Q: The target is a phosphoribosyltransferase domain-containing protein from the TACK group, and the binder is an antibody Fv with a heavy and a light chain, each numbered sequentially from its first residue. The structures and the outcomes alike are computed: a prediction model's interface score ranks the changes in binding, and no lab experiment stands behind them.
Target sequence: MVVDLEFISPSWDEIFDMCLEGANKIQGLGINFDMMIALSRGGLVPGRIISDLLEISDIIILNVKYYLGIGKRADKPRITEFVRTSISSKNVLVVDDVVDSGESIKATIEYLRSFNPRTLKVFTLHVKPHRIFNPDIYIKETGAWIIYPWELLECFKELEYRGFNVDQIAEQTGLKKEVLHKVKRLYEGRREKEQV
Starting binder, heavy and light chains: VH: QVQLVQSGGGLVQPGGSLRVSCAASGFTLAKARMDWVRQAPGKGFEWVGRSRKETADFTTEYAASVRGRFTISRHTSEDLLYLELNTVKTEDTAVYFCAREVVLANAAGQLSLLLAIWGQGTMVTVSS VL: DIQMTQSPSSVSASVGDRVIITCRASQGIGDRLAWYQQKPGRAPRLLIYDASFLLSGVPSRFSGRGSGTEFTLTINSLQPEDFATYYCQQIHSDPYTFGGGTKVEIK

This is the structural model for those sequences.
Amino acid sequence: MVVDLEFISPSWDEIFDMCLEGANKIQGLGINFDMMIALSRGGLVPGRIISDLLEISDIIILNVKYYLGIGKRADKPRITEFVRTSISSKNVLVVDDVVDSGESIKATIEYLRSFNPRTLKVFTLHVKPHRIFNPDIYIKETGAWIIYPWELLECFKELEYRGFNVDQIAEQTGLKKEVLHKVKRLYEGRREKEQV
Amino acid sequence: QVQLVQSGGGLVQPGGSLRVSCAASGFTLAKARMDWVRQAPGKGFEWVGRSRKETADFTTEYAASVRGRFTISRHTSEDLLYLELNTVKTEDTAVYFCAREVVLANAAGQLSLLLAIWGQGTMVTVSS
Amino acid sequence: DIQMTQSPSSVSASVGDRVIITCRASQGIGDRLAWYQQKPGRAPRLLIYDASFLLSGVPSRFSGRGSGTEFTLTINSLQPEDFATYYCQQIHSDPYTFGGGTKVEIK
């Protein structure tokens, strides 16, 4: 049976509400978290909000691609030691925006657990139904194509590449045409300069 | 479970009017892009028009061959889609299908809008 | 408007035959092509989208290929239920337009 792909585009207010619900659930775990790891880039915005709401000021930003063997770097042993000493025996909260397939985050969490934190808990805003990894807390499960407010240009470029025009994007997502036109003008201005 | 059941149709004189109805079940019609497509006897398909979803305020568009003569409308609380054929001509004789567009992603991650779900068709005969 | 031309207009074939249907677009449409099957008195059934991707539930004896302006639908080992008329449709730009159809008839 054919299942129509749905789009959702949470507003900034909806994102805050989800983070507030998340903070309440995380607080309900009864754990005094020493620090947070925000997974770059998707975890940056929800991580910053959760950091404020739970008063967790010690934050490490972790780029999953950098630590999972993409770019074998000479400084990898030093970076690994920094992560290990930062989280070993600590209560650690890991934040990301969504678990899609879950392969990347699963590997990341296994990597972090190898450094023996006292507690490691994972929070995301969304999870997809086909995932192979379950965060400890999430707010909503959806099969929809998610357009977060902090990635509007990236999502616009993806949809435009796939043949959608501004009218179709607005119709499918509920995003305002005015915002989409502004994003399109910004992007097209750069492309015109790069063609030279 | 998802289906479109059509009704209406029949014989109409040139210059007359007729309404074809399309009832949706298994989904919320207001959230779907809907199209009308016709097939003249022994011929292929011609796109007639579209009603956009609620996020586009149900705006409509029409093929040049019917613009100004045909009207697409909805009864959103009843999940009904209508095609009103006005000032009909003999060349409007066709089976009229309502169809729902869906967005699908192929295995390469590319998105397409497709006429994936069709009603059974309604015959409209314009004869003097 | 993008014109779609199908060939042949009809083909006579036997169960077990391999059938090839061709669709040509009046301008480049990338891989933005759909194939439909229609039996008499019935609504068309979507088989293939984006030139080569089968919908769930469509038998694997159906395959599609092509890009740009030239496309083919292939039915390997024709079955009794495959006797129908087949239509291509470009899904590249409005107005979406359809080929004239290819009727597959029993020999």

Q: The first mutant carries Q110M in the third heavy loop. How does it fare against the start?

A: It is superior by the score and becomes the incumbent, so Met110 is kept. Heavy Gln110 sits near the target's Arg162 without holding it, whereas Met110 packs against it. A likely reason is that methionine is less polar and gives up less by being buried. Nearby, heavy Leu111 gains a backbone-to-backbone hydrogen bond with Arg162 but no longer touches the target's Leu5 and Phe7.

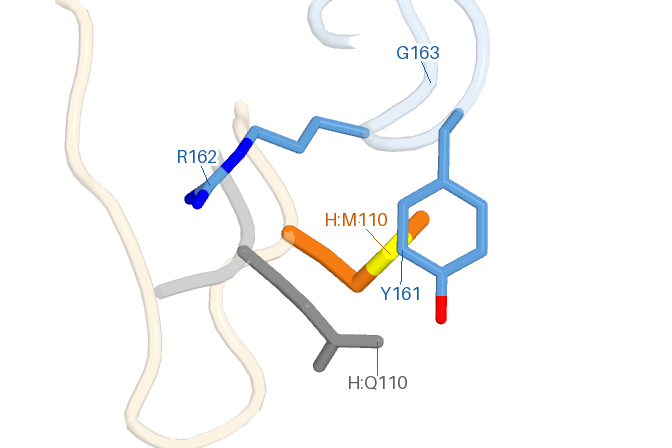
Close-up of heavy Q110M with the old side chain in gray, the new one in orange, and the target's Tyr161, Arg162 and Gly163 in blue. Throughout, dashed lines are the polar contacts of just the one model drawn; the text counts only contacts that most of the models share.

Q: Next, the heavy chain takes G109S + L111M + L113I, all in the third loop. What happens?

A: This mutant is far inferior by the score, and the incumbent stays. Heavy Gly109 makes a backbone hydrogen bond to the target's Arg162, and Ser109 loses it. Met111 reaches more of the target than Leu111 did, adding Leu5, Phe7, Trp145 and Leu159, while Ile113 still packs on Gln168 as Leu113 does. The lost hydrogen bond may contribute, but three replacements came together and none can be blamed alone.

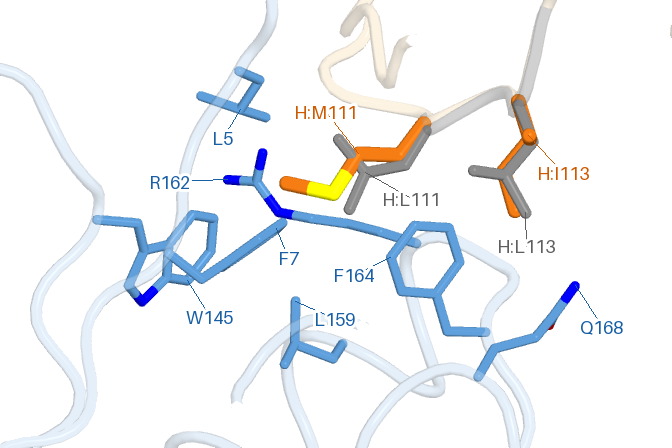
Close-up of heavy L111M and L113I, with the target's Leu5, Phe7, Trp145, Leu159, Arg162, Phe164 and Gln168.

Q: And R100N + L113G, again in the third heavy loop?

A: The pair is expected to be a much weaker binder, so neither replacement is kept. Heavy Arg100 forms a salt bridge with the target's Asp4; Asn100 has no charge to offer and finds no steady contact. Gly113, lacking a side chain, no longer packs on Gln168. The whole pose shifts: Arg52 and Lys53 pick up salt bridges with Glu171 and Asp4, but Gly109 and Leu111 lose their backbone hydrogen bonds to Arg162. The two effects can't be separated.

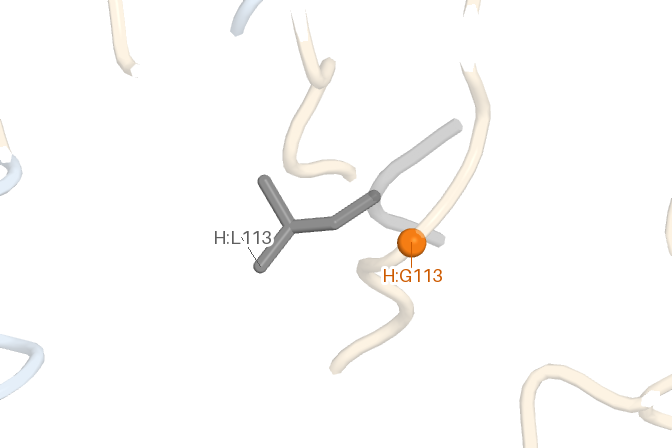
Close-up of heavy L113G, with the old binder laid onto the new pose; no target residue is close enough to be drawn.

Q: What does L111M do as the only replacement in the heavy chain?

A: It scores level with the incumbent, which stays in place. Met111 keeps the backbone hydrogen bond with the target's Arg162 and the packing on Arg162 and Phe164, and it also touches Leu5, Phe7 and Trp145. Those added contacts bring no predicted gain, and the contacts don't say why. The result also suggests that the heavy loss of G109S + L111M + L113I came from the other two replacements, or from the combination.

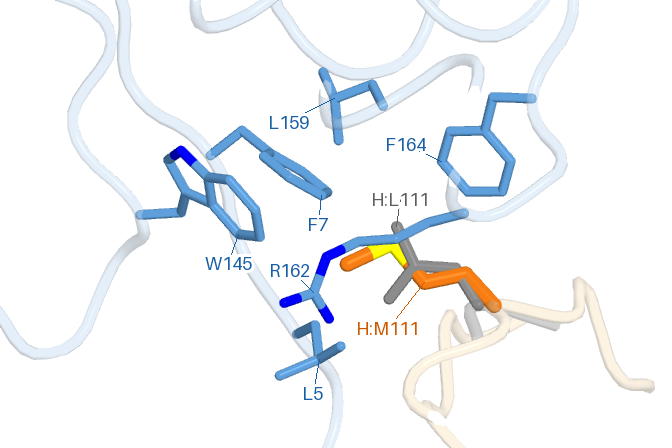
Close-up of heavy L111M, with the target's Leu5, Phe7, Trp145, Leu159, Arg162 and Phe164.

Q: Now R33M in the first heavy loop, with V103Y + G109Y in the third?

A: Far inferior by the score; the incumbent stands. The model gives no pose reliable enough to read new contacts, so only the losses at risk can be listed. Heavy Arg33 has a salt bridge with the target's Glu171, which uncharged methionine can't make. Val103 packs on Leu5 and Phe164 and shares backbone hydrogen bonds with Asp4 and Leu5, while Gly109 bonds to Arg162 through its backbone. Which replacement does the damage is unknown.

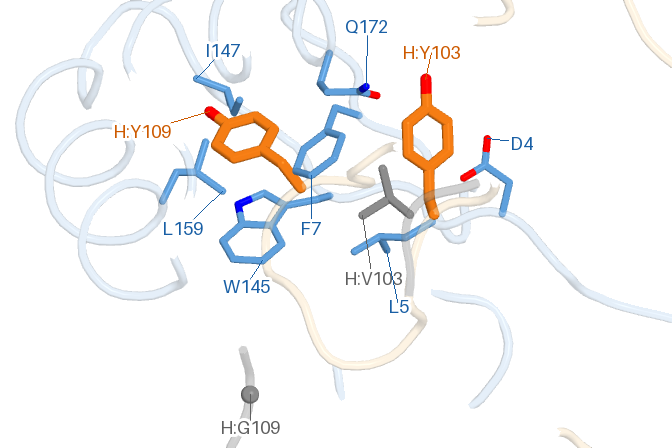
Close-up of heavy V103Y and G109Y, laid onto the earlier design's pose, with the target's Asp4, Leu5, Phe7, Trp145, Ile147, Leu159 and Gln172.

Q: Take V103I alone in the heavy chain. Does the extra carbon matter?

A: The mutant is expected to be a weaker binder, and Val103 remains. Ile103 keeps every contact valine has with the target's Asp4, Leu5 and Phe164, and adds Gln172. Elsewhere, heavy Arg33 stops packing on Glu171 and Leu113 stops packing on Gln168. Perhaps the larger side chain is slightly too big for a snug site, at its neighbors' expense.

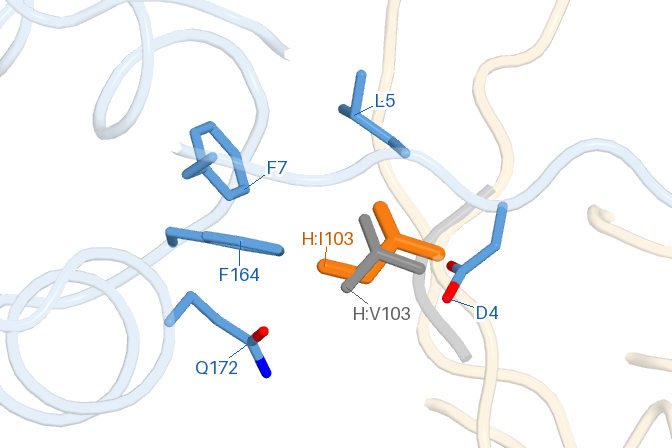
Close-up of heavy V103I, with the target's Asp4, Leu5, Phe7, Phe164 and Gln172.

Q: The third heavy loop then takes R100E + V102Y + L113M. The result?

A: Much inferior by the score, with no trustworthy pose; nothing is carried forward. In the incumbent, heavy Arg100 pairs with the target's Asp4, Val102 packs on Val2 and Asp4, and Leu113 packs on Gln168. Glu100 would put a negative charge near the negative Asp4, a plausible source of repulsion, though the other two replacements may share the blame.

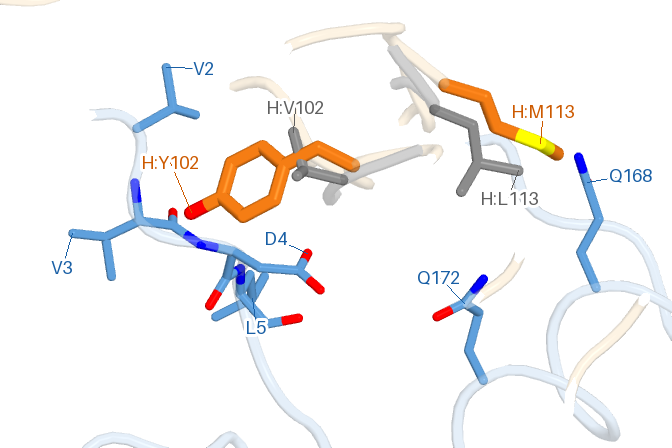
Close-up of heavy V102Y and L113M, laid onto the earlier design's pose, with the target's Val2, Val3, Asp4, Leu5, Gln168 and Gln172.

Q: L111R is a single replacement at a heavy position already seen. How does arginine do there?

A: It is expected to be a far weaker binder, and the model no longer settles on a pose. Leu111 packs on the target's Arg162 and Phe164. Arginine probably suits this spot badly because it brings a positive charge to a largely hydrophobic patch that already holds the positive Arg162. The incumbent keeps Leu111.

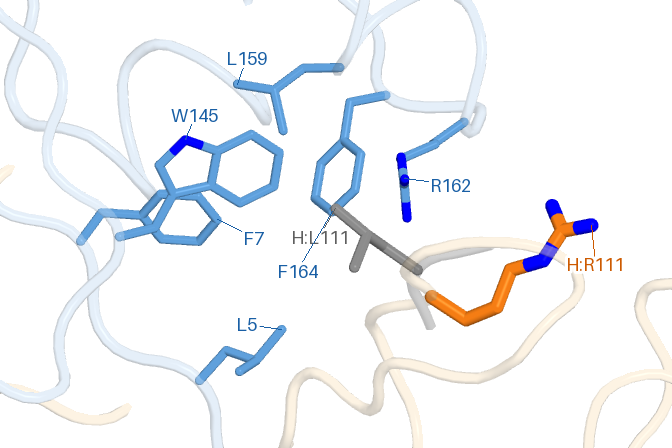
Close-up of heavy L111R, with the target's Leu5, Phe7, Trp145, Leu159, Arg162 and Phe164.

Q: What of heavy L111F with light F53Y, the latter in the second light loop?

A: This mutant is superior by the score and becomes the incumbent, carrying both replacements. Heavy Phe111 keeps the backbone hydrogen bond with the target's Arg162 and packs on Leu5, Phe7, Trp145, Leu159, Arg162 and Phe164. Light residue 53 has no steady contact before or after, so the gain more likely comes from Phe111, though the pair was not split. Since Met111 touched much the same patch without a gain, the aromatic ring may be what helps.

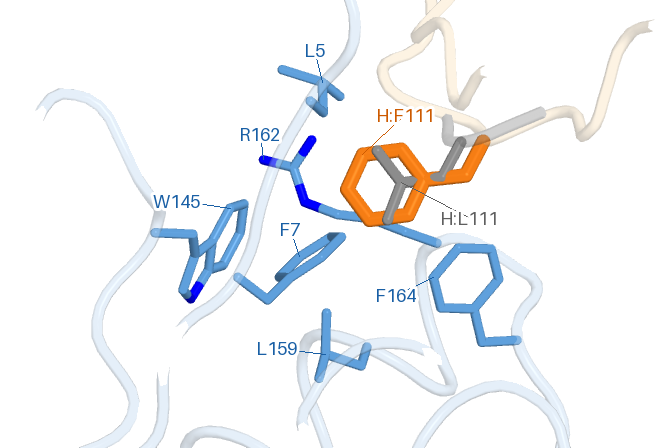
Close-up of heavy L111F, with the target's Leu5, Phe7, Trp145, Leu159, Arg162 and Phe164.

Q: On that incumbent, the heavy chain takes R33Y + V102G + F111T. What follows?

A: A far weaker binder is expected, again without a dependable pose, and all three are dropped. At stake are heavy Arg33's salt bridge with the target's Glu171, Val102's packing on Val2 and Asp4, and Phe111's broad hydrophobic contact. Tyrosine has no positive charge, and glycine and threonine offer less to pack with, so each could hurt; the result doesn't apportion the loss.

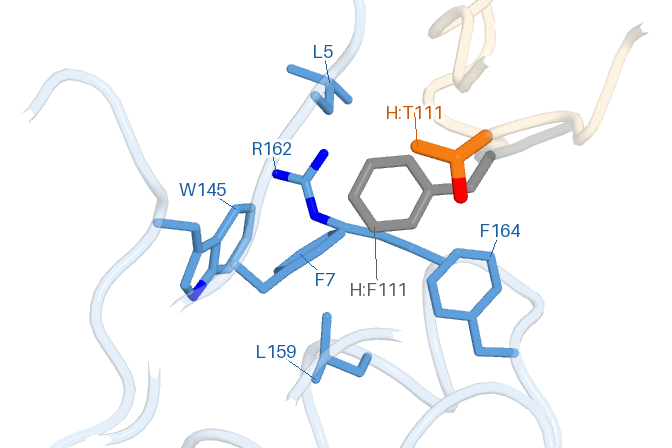
Close-up of heavy F111T, laid onto the earlier design's pose, with the target's Leu5, Phe7, Trp145, Leu159, Arg162 and Phe164.

Q: R100H, alone in the third heavy loop?

A: No real change by the score, so Arg100 stays. His100 gives up the salt bridge and only skims the target's Asp4, while light Leu55 gains packing on Val2. The level result hints that the salt bridge is worth little in the prediction, or that its loss is offset elsewhere.

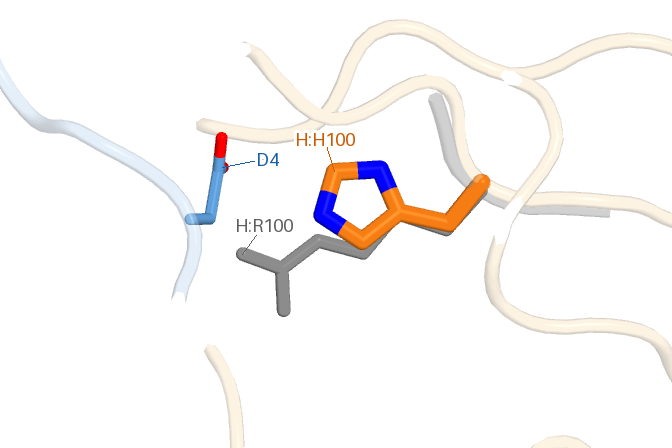
Close-up of heavy R100H, with the target's Asp4.

Q: Then K53L in the second heavy loop, plus V102R + F111Y in the third?

A: Far inferior by the score; the incumbent is unchanged. Heavy Leu53 can't replace the hydrogen bond from Lys53 to the target's Gln172, and the backbone bond to Glu171 goes too. Arg102 gains a salt bridge with Asp4 as Arg100 loses its own. Tyr111 keeps Leu5, Arg162 and Phe164 but gives up Phe7, Trp145 and Leu159, perhaps because its hydroxyl is less at home among hydrophobic side chains. New salt bridges from Lys31 to Glu6 and Arg52 to Glu171 don't rescue the mutant, and the three causes stay entangled.

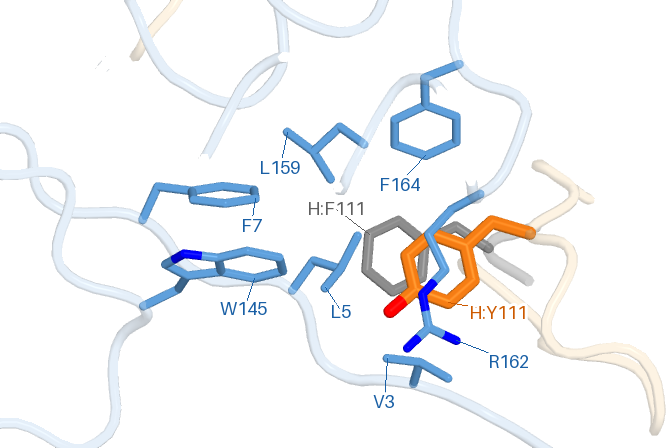
Close-up of heavy F111Y, with the target's Val3, Leu5, Phe7, Trp145, Leu159, Arg162 and Phe164.

Q: How about A116F, near the end of the third heavy loop?

A: It is on a par with the incumbent, and Ala116 is retained. Alanine and phenylalanine both pack on the target's Val2, and light Leu55 joins them there in the mutant. More bulk at this edge evidently adds little to the prediction.

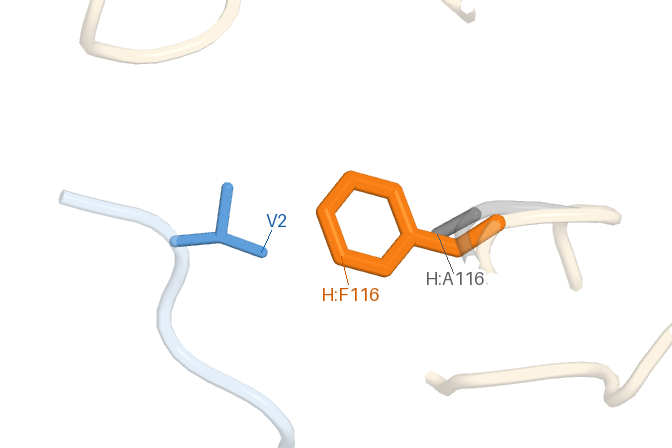
Close-up of heavy A116F, with the target's Val2.

Q: And R100Y, at the heavy position facing Asp4?

A: The mutant is expected to be a stronger binder, and Tyr100 enters the incumbent. It trades the salt bridge for a hydrogen bond to the target's Asp4 and also packs on it. Tyrosine can do both, which may explain the gain. Light Leu55 again packs on Val2, but it did so with His100 as well, without any benefit.

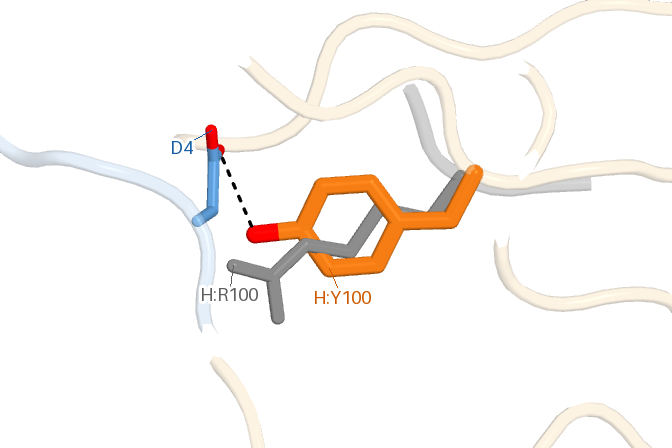
Close-up of heavy R100Y, with the target's Asp4.

Q: Next come heavy A105L + L113Y, with light I91S in the third light loop?

A: Superior by the score; all three replacements are carried forward. Heavy Tyr113 leaves the target's Gln168, packs on Phe164 and hydrogen-bonds to Gln172, using both its ring and its polar group. Leu105 comes near Leu5, Trp145 and Arg162 without settling on them, and light residue 91 has no steady contact either way. Arg52 also gains a salt bridge with Glu171, while Lys53 loses its backbone bond there. Tyr113 is the likeliest contributor, but it was not tested alone.

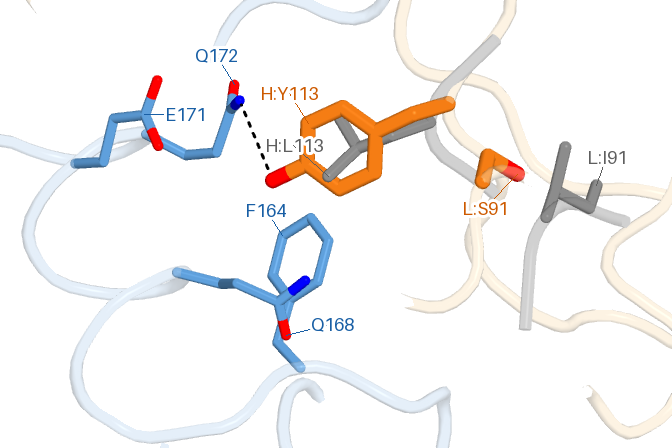
Close-up of heavy L113Y and light I91S, with the target's Phe164, Gln168, Glu171 and Gln172.

Q: What does heavy K53Y do, paired with light S56V in the second light loop?

A: It is far inferior by the score, with no reliable pose, so both are rejected. Heavy Lys53 hydrogen-bonds to the target's Gln172 and packs on it; light Ser56 merely lies near Met1. Losing lysine is the more obvious cost, yet the contacts can't prove which replacement matters.

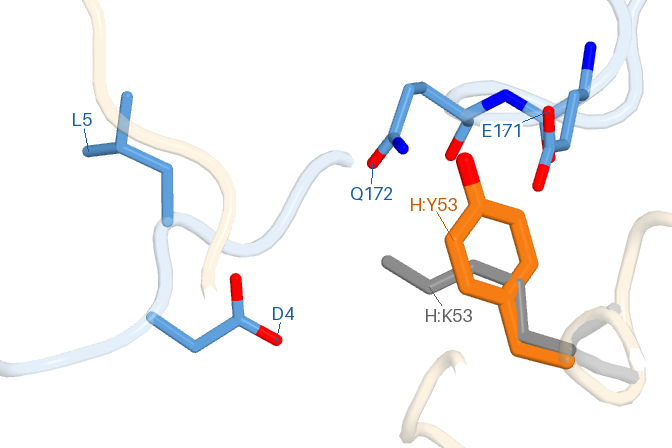
Close-up of heavy K53Y, laid onto the earlier design's pose, with the target's Asp4, Leu5, Glu171 and Gln172.

Q: Which design stands as the overall best?

A: It is the mutant with heavy A105L + L113Y and light I91S, which also carries heavy R100Y, Q110M and L111F and light F53Y. It is far superior to the start by the score.
Best design, heavy and light chains: VH: QVQLVQSGGGLVQPGGSLRVSCAASGFTLAKARMDWVRQAPGKGFEWVGRSRKETADFTTEYAASVRGRFTISRHTSEDLLYLELNTVKTEDTAVYFCAYEVVLLNAAGMFSYLLAIWGQGTMVTVSS VL: DIQMTQSPSSVSASVGDRVIITCRASQGIGDRLAWYQQKPGRAPRLLIYDASYLLSGVPSRFSGRGSGTEFTLTINSLQPEDFATYYCQQSHSDPYTFGGGTKVEIK

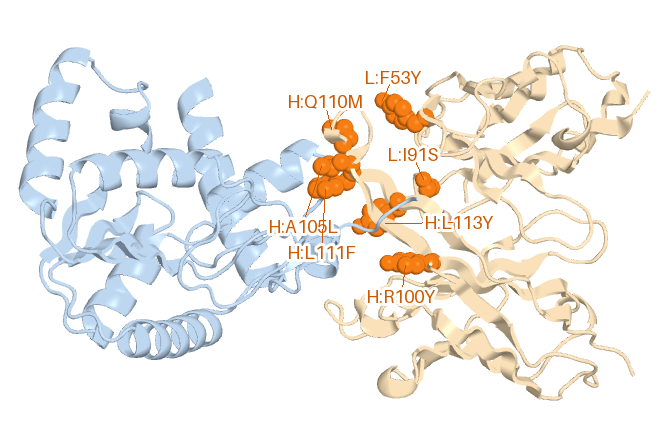
The whole final complex, with the target in pale blue, the binder in pale orange, and the side chains that differ from the start as orange spheres.

Q: So what does this target want from a binder?

A: The predictions favor a heavy chain that does most of the work, with its third loop at the center. Position 111 wants a large hydrophobic side chain against the target's Leu5, Phe7, Trp145, Leu159, Arg162 and Phe164: phenylalanine looks best, leucine and methionine are level, and arginine fails outright. Methionine at 110 suits Arg162. At 100, tyrosine serves Asp4 better than arginine or histidine; asparagine and glutamate appeared only in losing combinations. Tyrosine at 113 looks promising beside Phe164 and Gln172, though it was never isolated.

Val103 is best left alone, since even isoleucine costs something. Gly109 and Val102 are also safer unchanged, though their replacements were only tried in company. Around Glu171 and Gln172, the predictions favor keeping the positive heavy Arg33, Arg52 and Lys53; every mutant that replaced Arg33 or Lys53 lost badly, always with other changes alongside. The things to avoid are a charge in the hydrophobic patch and the loss of positive charge near Glu171. A longer list of contacts is no guarantee either: Met111 gained several and came out no better.